Client: The site on my target, a RapZ C-terminal domain-containing protein from Actinomycetes, sets greasy helical side chains beside histidines and charged groups. How does a minibinder satisfy both?
Target: MTTATVEITSFGYLHGEEPEARLKVDLRHHFRDPHVRPELRYLTAHDRAVRDAVMATGGIRDLVAAAAAVVEAFLAGPRQDEPVTLAVGCAGGRHRAASVAIFVFWIVSGDVEAAKEAGVEELAARFAERDLDVRLVHRDLDKDVVDR
Starting binder: SKERMERIRREMRRKGQELKERIERLKKKVGDDEKFNRIRARALRLAERAKENDISEIEFKSAYNRILKAIAKFFEERRRRGQ

Predicted starting complex, target first:
Amino acid sequence: MTTATVEITSFGYLHGEEPEARLKVDLRHHFRDPHVRPELRYLTAHDRAVRDAVMATGGIRDLVAAAAAVVEAFLAGPRQDEPVTLAVGCAGGRHRAASVAIFVFWIVSGDVEAAKEAGVEELAARFAERDLDVRLVHRDLDKDVVDR
Amino acid sequence: SKERMERIRREMRRKGQELKERIERLKKKVGDDEKFNRIRARALRLAERAKENDISEIEFKSAYNRILKAIAKFFEERRRRGQ
Repeated sequence: MTTATVEITSFGYLHGEEPEARLKVDLRHHFRDPHVRPELRYLTAHDRAVRDAVMATGGIRDLVAAAAAVVEAFLAGPRQDEPVTLAVGCAGGRHRAASVAIFVFWIVSGDVEAAKEAGVEELAARFAERDLDVRLVHRDLDKDVVDR
Repeated sequence: SKERMERIRREMRRKGQELKERIERLKKKVGDDEKFNRIRARALRLAERAKENDISEIEFKSAYNRILKAIAKFFEERRRRGQ
């Protein structure tokens, strides 16, 4: 079966070991936002309110742009017989990691319309004509909060 | 809600199956074309992931729309070459 050209995985460190990937982004320390509204706690990156809050976090926009740029650089390498793999992690994998993975996915997929939500459509436009096969995997996004 | 998520998954499975059926009909018209075969492989993979509930709504929407655009572009280019 034909594999994807780029694979982006979001995950939570609380739910298991870091997945294997060529590129890894660990959001746990520098992008912890102590001002997360209580109502977002029960939502996930499926909800725009969560994605908006994550993008509003200081430094996330620049991080997303940098991650997309590193993926682009790997795609320019002389050997392309395996996908470029990126893993993005935070503690739970439901908010920060999943949202950042979605933003990078929209950019690298060249999905200009979707990228407008996050204000990164100009970055996505750079990929619009490349016809990349990009896969997005959310390892832990739909897992229940089991810390009852 | 879990009901909303299951409804979304059913819709994705339906759309994925419809795309699969459409791409296979188009394959018969196109024949063996390397560029079209890559578009077809993407469509079949998307349909399979939707069937197995192995895809989020966000990824499905993006991939589905991009595959439709790729199909349209392929036939536009083919018409120009064949003319």

Consultant: It has to cover nonpolar surface while leaving polar groups with partners. Initially, binder I58 rests against the target's I102 and W106, and binder E59 hydrogen-bonds to the backbone of target L136. Every structure and effect here comes from computational prediction, not measurement.

Client: What about S56→D with K73→E in the binder? S56, in a loop, grazes target H46 and H138, while K73, in helix 3, forms a salt bridge with target E129.

Consultant: The modelled interface improves greatly. D56 hydrogen-bonds to target H46 and lies against H138, while E73 has no steady partner. The binder shifts, bringing its E57 to target H46 and its I58 to target F105. A carboxylate plausibly suits the histidines, though the mutations share the credit. Both carry forward in the best design so far.

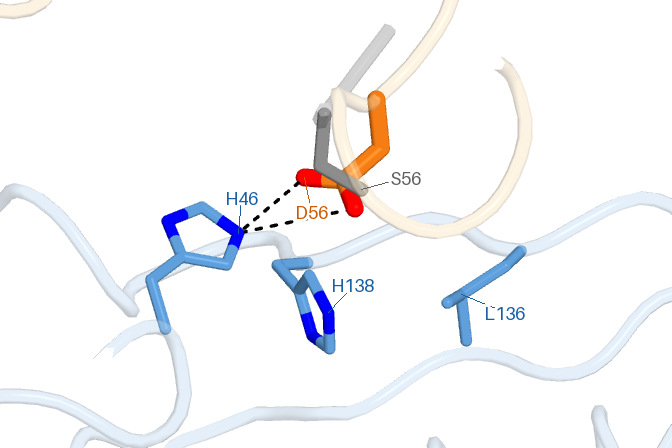
S56→D near target H46, L136 and H138, with the old side chain gray, the new orange and target residues blue. The close-ups each come from a single predicted structure, whose polar contacts are dashed; the text counts only contacts that most of the models share.

Client: Next is R45→W, D56→L, E57→T and S62→F. R45, in helix 2, brushes target T2 and D133, and D56 and E57 hydrogen-bond to target H46. S62, in helix 3, touches target F105 and hydrogen-bonds to D111.

Consultant: This mutant comes out far behind in the prediction, with no reliable placement. Losing polar partners while adding bulk may be responsible, but no single mutation can be blamed.

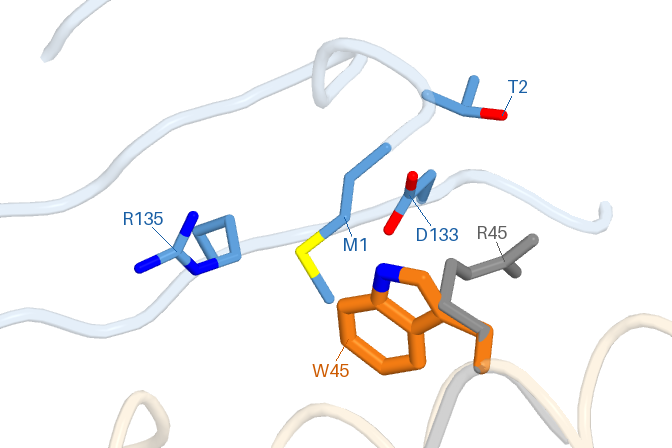
R45→W overlaid on the earlier pose, with target M1, T2, D133 and R135.

Client: And D56→A with S62→A, trimming the groups that bond to target H46 and D111?

Consultant: Predicted affinity is much lower, and the binding position becomes uncertain. Alanine adds no bulk, so I suspect at least one of those hydrogen bonds matters.

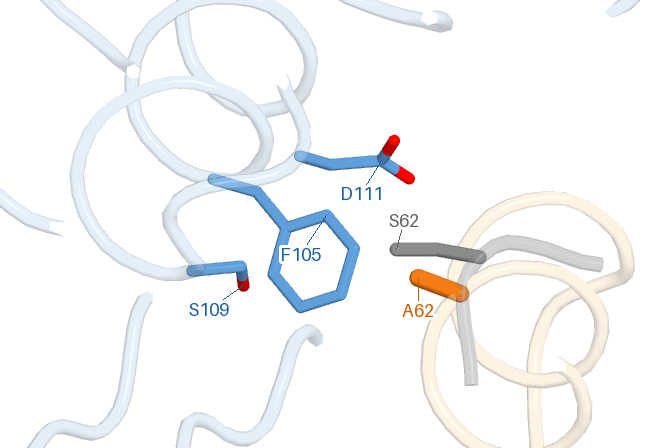
S62→A beside target F105, S109 and D111.

Client: What about R38→K and E57→F? R38 has no steady target contact, and E57 both touches and hydrogen-bonds to target H46.

Consultant: The pair is predicted to weaken binding. K38 stays unengaged, and F57 leans on target H46 without the hydrogen bond. Binder R4 gains a salt bridge to target D47, and binder M5 reaches target H46 and D142, so the contacts don't readily explain the decline.

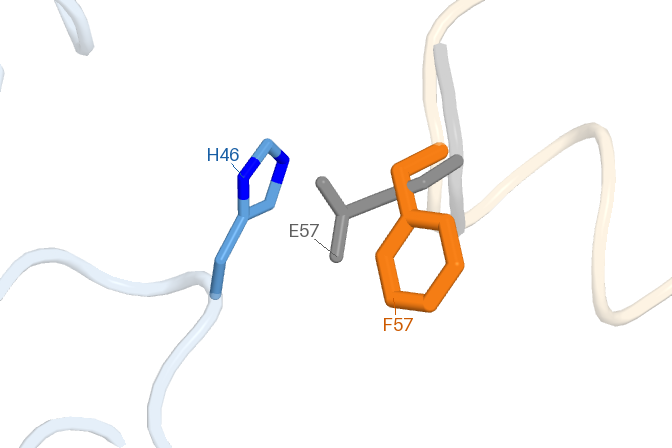
E57→F beside target H46.

Client: Take E57→Q with I58→T. E57 bonds to target H46, and I58, early in helix 3, nestles among target H46, I102, F105, W106 and L136.

Consultant: The modelled interface deteriorates. Q57 still touches target H46, but neither it nor binder D56 hydrogen-bonds there. T58 keeps target I102, F105 and L136 but loses H46 and W106. Smaller and more polar, threonine probably covers this greasy patch less well.

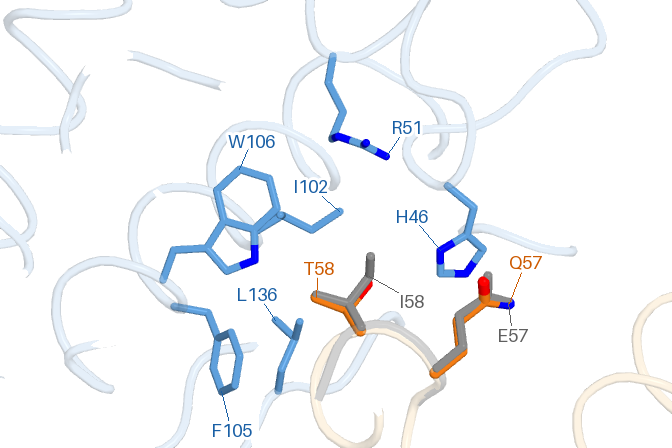
I58→T and E57→Q with target H46, R51, I102, F105, W106 and L136.

Client: How about R45→M, R49→D, E59→M and R66→G? R45 skims target T2 and D133, and R49 lies against target R135 despite their like charges. E59 touches target F105 and R135 and bonds to the L136 backbone. R66 touches target D111.

Consultant: These are expected to hurt badly, and no dependable complex emerges. Aspartate might complement target R135, but methionine cannot replace binder E59's hydrogen bond, and glycine may loosen helix 3.

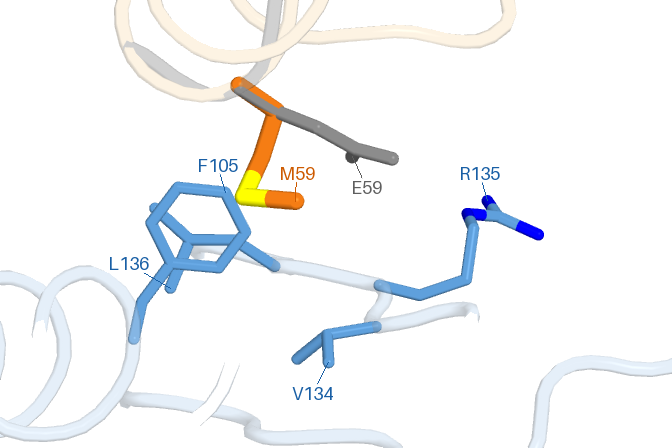
E59→M overlaid on the earlier pose, with target F105, V134, R135 and L136.

Client: Suppose we use I58→A and E59→L, at the residues covering the target's greasy patch and bonding to its L136 backbone.

Consultant: Predicted binding weakens sharply, with no trustworthy pose. Alanine offers little nonpolar surface and leucine's side chain cannot hydrogen-bond, so either could be costly.

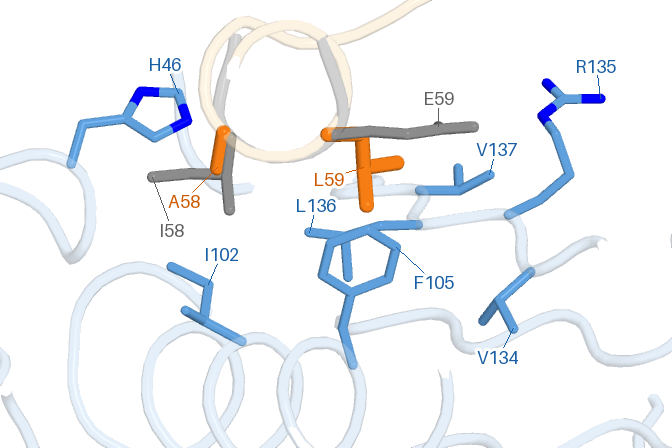
I58→A and E59→L overlaid on the earlier pose, with target H46, I102, F105 and V134 through V137.

Client: And R49→E, I58→T, E59→R and R66→A? R49 and E59 both meet target R135, I58 covers the patch, and R66 touches target D111.

Consultant: The mutant falls far behind in the prediction and finds no convincing position. R59 would put positive charge beside target R135, perhaps compounding the smaller side chain at binder position 58.

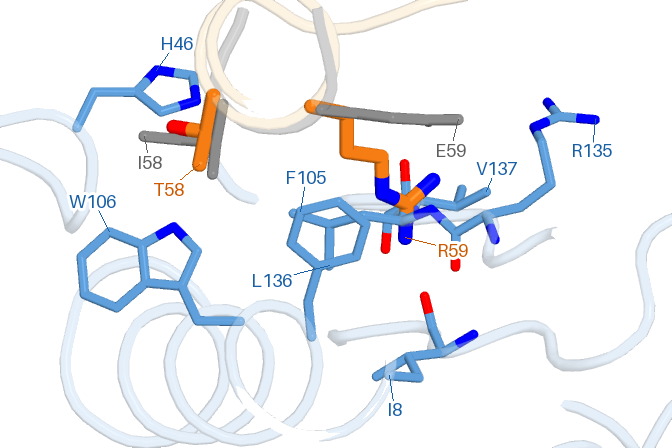
I58→T and E59→R overlaid on the earlier pose, with target I8, H46, F105, W106, R135, L136 and V137.

Client: What of R42→Y and D54→S? R42, in helix 2, just reaches target D131, and the loop residue D54 forms a salt bridge with target R135.

Consultant: Predicted affinity is essentially unchanged, so neither is kept. Y42 grazes target T3 and D131, while S54 has no steady partner. The lost bridge seems dispensable here, perhaps because water competes for exposed charges.

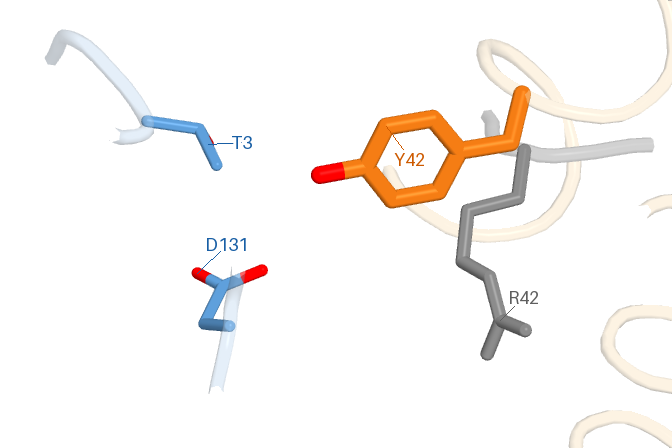
R42→Y near target T3 and D131.

Client: Consider R49→F, E57→Y, S62→R and R66→G. R49 touches target R135, E57 bonds to target H46, and S62 and R66 meet target D111.

Consultant: Together they are predicted to weaken binding severely, leaving the placement unresolved. Arginine could pair with target D111, but may be too large where serine sat against target F105. The other mutations cloud that inference.

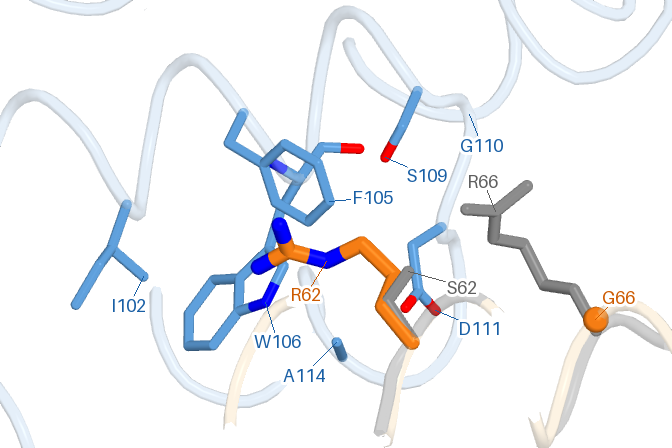
S62→R and R66→G overlaid on the earlier pose, with target I102, F105, W106, S109, G110, D111 and A114.

Client: And D54→R, E57→D, S62→V and R66→E? D54 pairs with target R135, E57 with target H46, and S62 and R66 again meet target D111.

Consultant: Predicted affinity is far lower, without a credible pose. The charge reversals could set up repulsion with target R135 and D111, and valine lacks serine's hydroxyl.

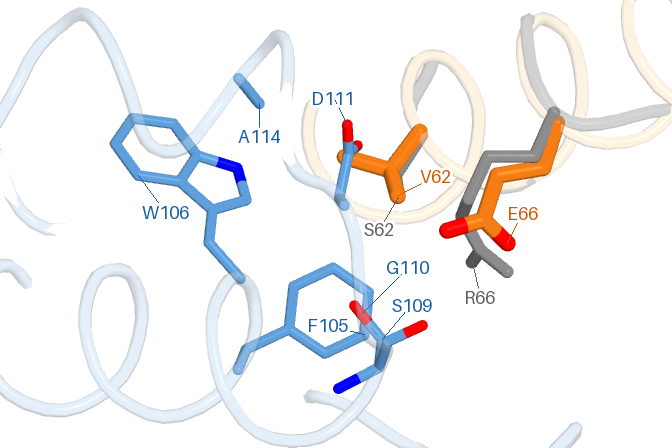
S62→V and R66→E overlaid on the earlier pose, with target F105, W106, S109, G110, D111 and A114.

Client: What happens with D56→T, E57→Y, I58→Q and S62→T? D56 and E57 bond to target H46, I58 covers the patch, and S62 bonds to target D111.

Consultant: This set comes out behind in the prediction. T56 touches target L136 and H138, Y57 disengages, and Q58 bonds to target H138 but loses W106 and H46. T62 preserves the bond to target D111, so the lost grip around target H46 and W106 is the likelier cost.

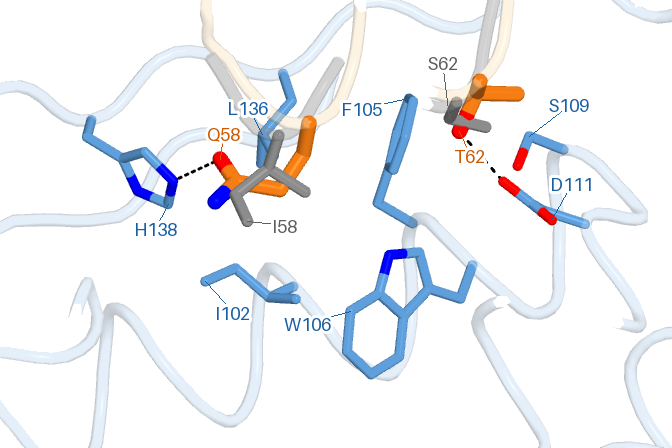
I58→Q and S62→T with target I102, F105, W106, S109, D111, L136 and H138.

Client: How does R4→V with E57→Y fare? R4, in helix 1, brushes target H46, where E57 hydrogen-bonds.

Consultant: The modelled interface deteriorates greatly. V4 loses contact and Y57 only skims target H46. Tyrosine may fit poorly, but the previous mutant carried it and suffered less, so removing binder R4 could also matter.

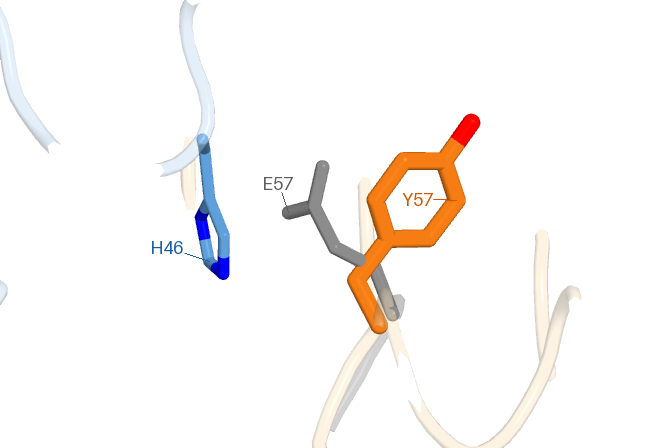
E57→Y beside target H46.

Client: Then R7→E, E34→P, D56→I and F75→M? Of these, only D56 steadily contacts the target, at H46 and H138.

Consultant: They are expected to hurt considerably. I56 rests against target L136 and H138, while the others remain unengaged. Binder D56's hydrogen bond is gone, binder E57 leaves target H46, and binder I58 leaves target F105. Aspartate may position that whole stretch, though the other mutations could disturb the fold.

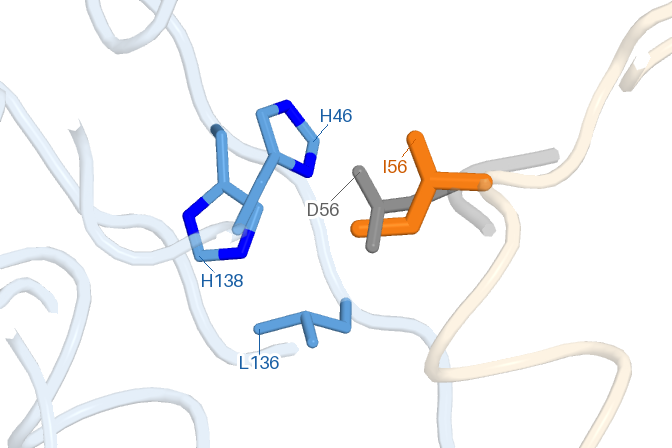
D56→I near target H46, L136 and H138.

Client: What about R4→H, R42→F, R49→Y and I58→F? R4 and R42 graze target H46 and D131 respectively, R49 touches target R135, and I58 covers the patch.

Consultant: Predicted affinity drops steeply, and the binder lands elsewhere. H4 makes no steady contact. F42 meets target L14, H15 and V145, Y49 meets target Y13 and L14, and F58 meets target V36, L40, R41 and H95. The rings may fit the original site poorly or attract another surface.

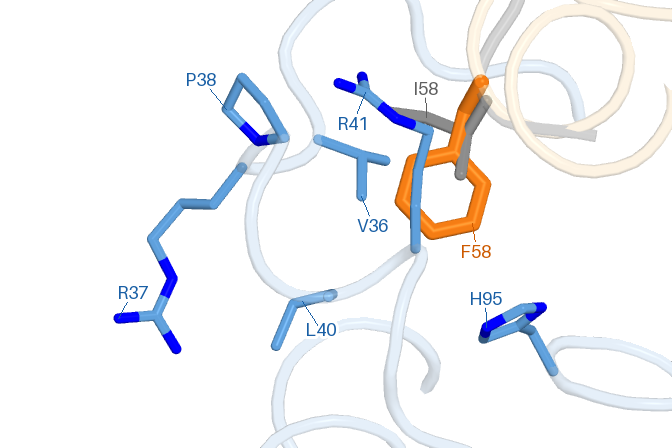
I58→F with the earlier binder overlaid on the mutant's pose, beside target V36, R37, P38, L40, R41 and H95.

Client: And R4→E, E11→K, N37→D and D56→E? R4 brushes target H46, D56 bonds to it, and E11 and N37 have no steady target partners.

Consultant: This mutant trails by a wide margin in the prediction. E56 touches target H138, but both it and binder E57 miss target H46. The other new residues make no steady contact. Charge alone seems insufficient at binder position 56, although E4 might also be repelled by target D47.

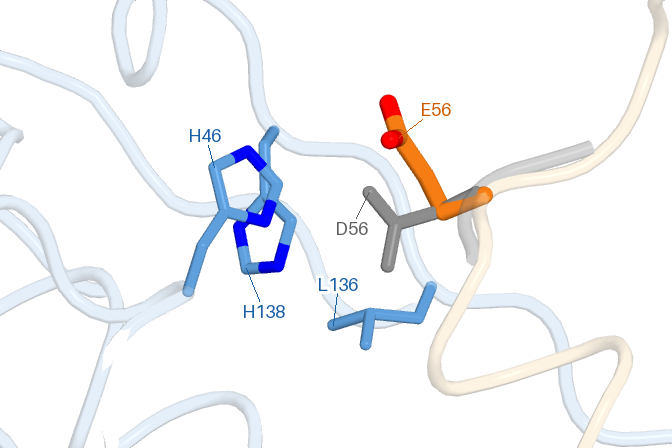
D56→E near target H46, L136 and H138.

Client: What about R22→K, E48→K, E57→R and A72→P? Only E57 has a steady target partner, hydrogen-bonding to H46.

Consultant: The combination is predicted to strengthen binding, and all four carry forward. R57 lies against target H46 without a hydrogen bond, so that bond is apparently optional. The other new residues stay unengaged. Binder R4 gains a salt bridge with target D47, and binder R42 engages target D131 and D133. Added positive charge may suit these acidic groups, but no mutation is isolated, and the contacts show no benefit from proline, which usually disrupts helices.

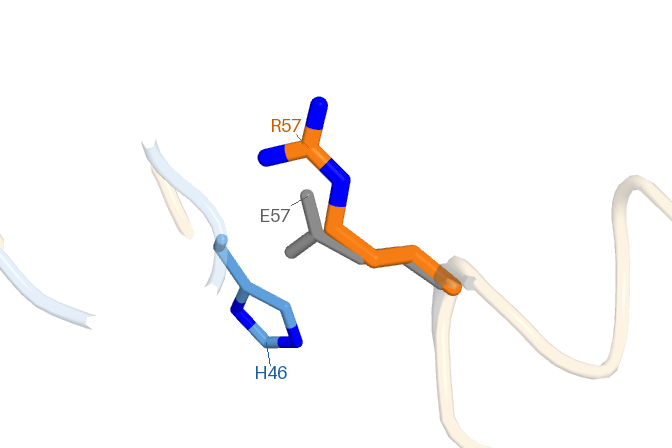
E57→R beside target H46.

Client: Which design is best overall?

Consultant: That one, far ahead of the start in the prediction, with a confidently modelled interface. It carries R22→K, E48→K, S56→D, E57→R, A72→P and K73→E.
Final binder: SKERMERIRREMRRKGQELKEKIERLKKKVGDDEKFNRIRARALRLAKRAKENDIDRIEFKSAYNRILKAIPEFFEERRRRGQ

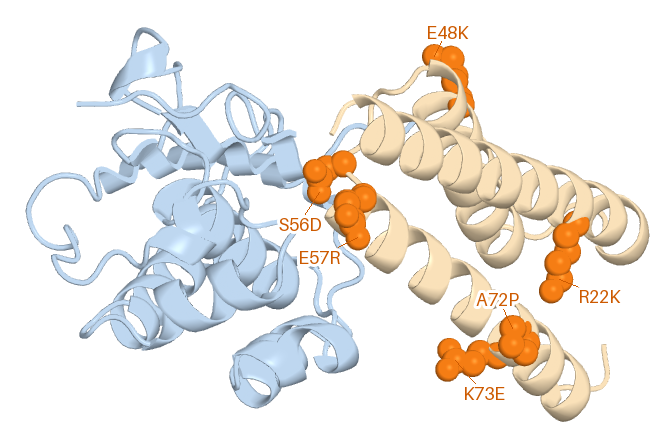
The final complex, with the target pale blue, the binder pale orange and side chains differing from the start as orange spheres.

Client: So what does this target want from a binder?

Consultant: The predictions favor a nonpolar center with well-placed polar groups around it. Binder position 58 suits isoleucine against target I102, F105, W106 and L136. Position 56 suits a short carboxylate between target H46 and H138, and 57 accommodates arginine. Binder E59 supplies a hydrogen bond to the target's L136 backbone, and a small hydroxyl at binder position 62 reaches target D111. Around the rim, binder R4 pairs with target D47, and binder R38, R42, R45 and R66 with the target's acidic D131 and D133.

The predictions discourage replacing binder D56, even with glutamate, putting small or polar residues at 58, placing aromatics at 57 or 58, and removing the hydrogen-bonding groups at 59 and 62. Every mutant combines mutations, so these single-position preferences remain inferences.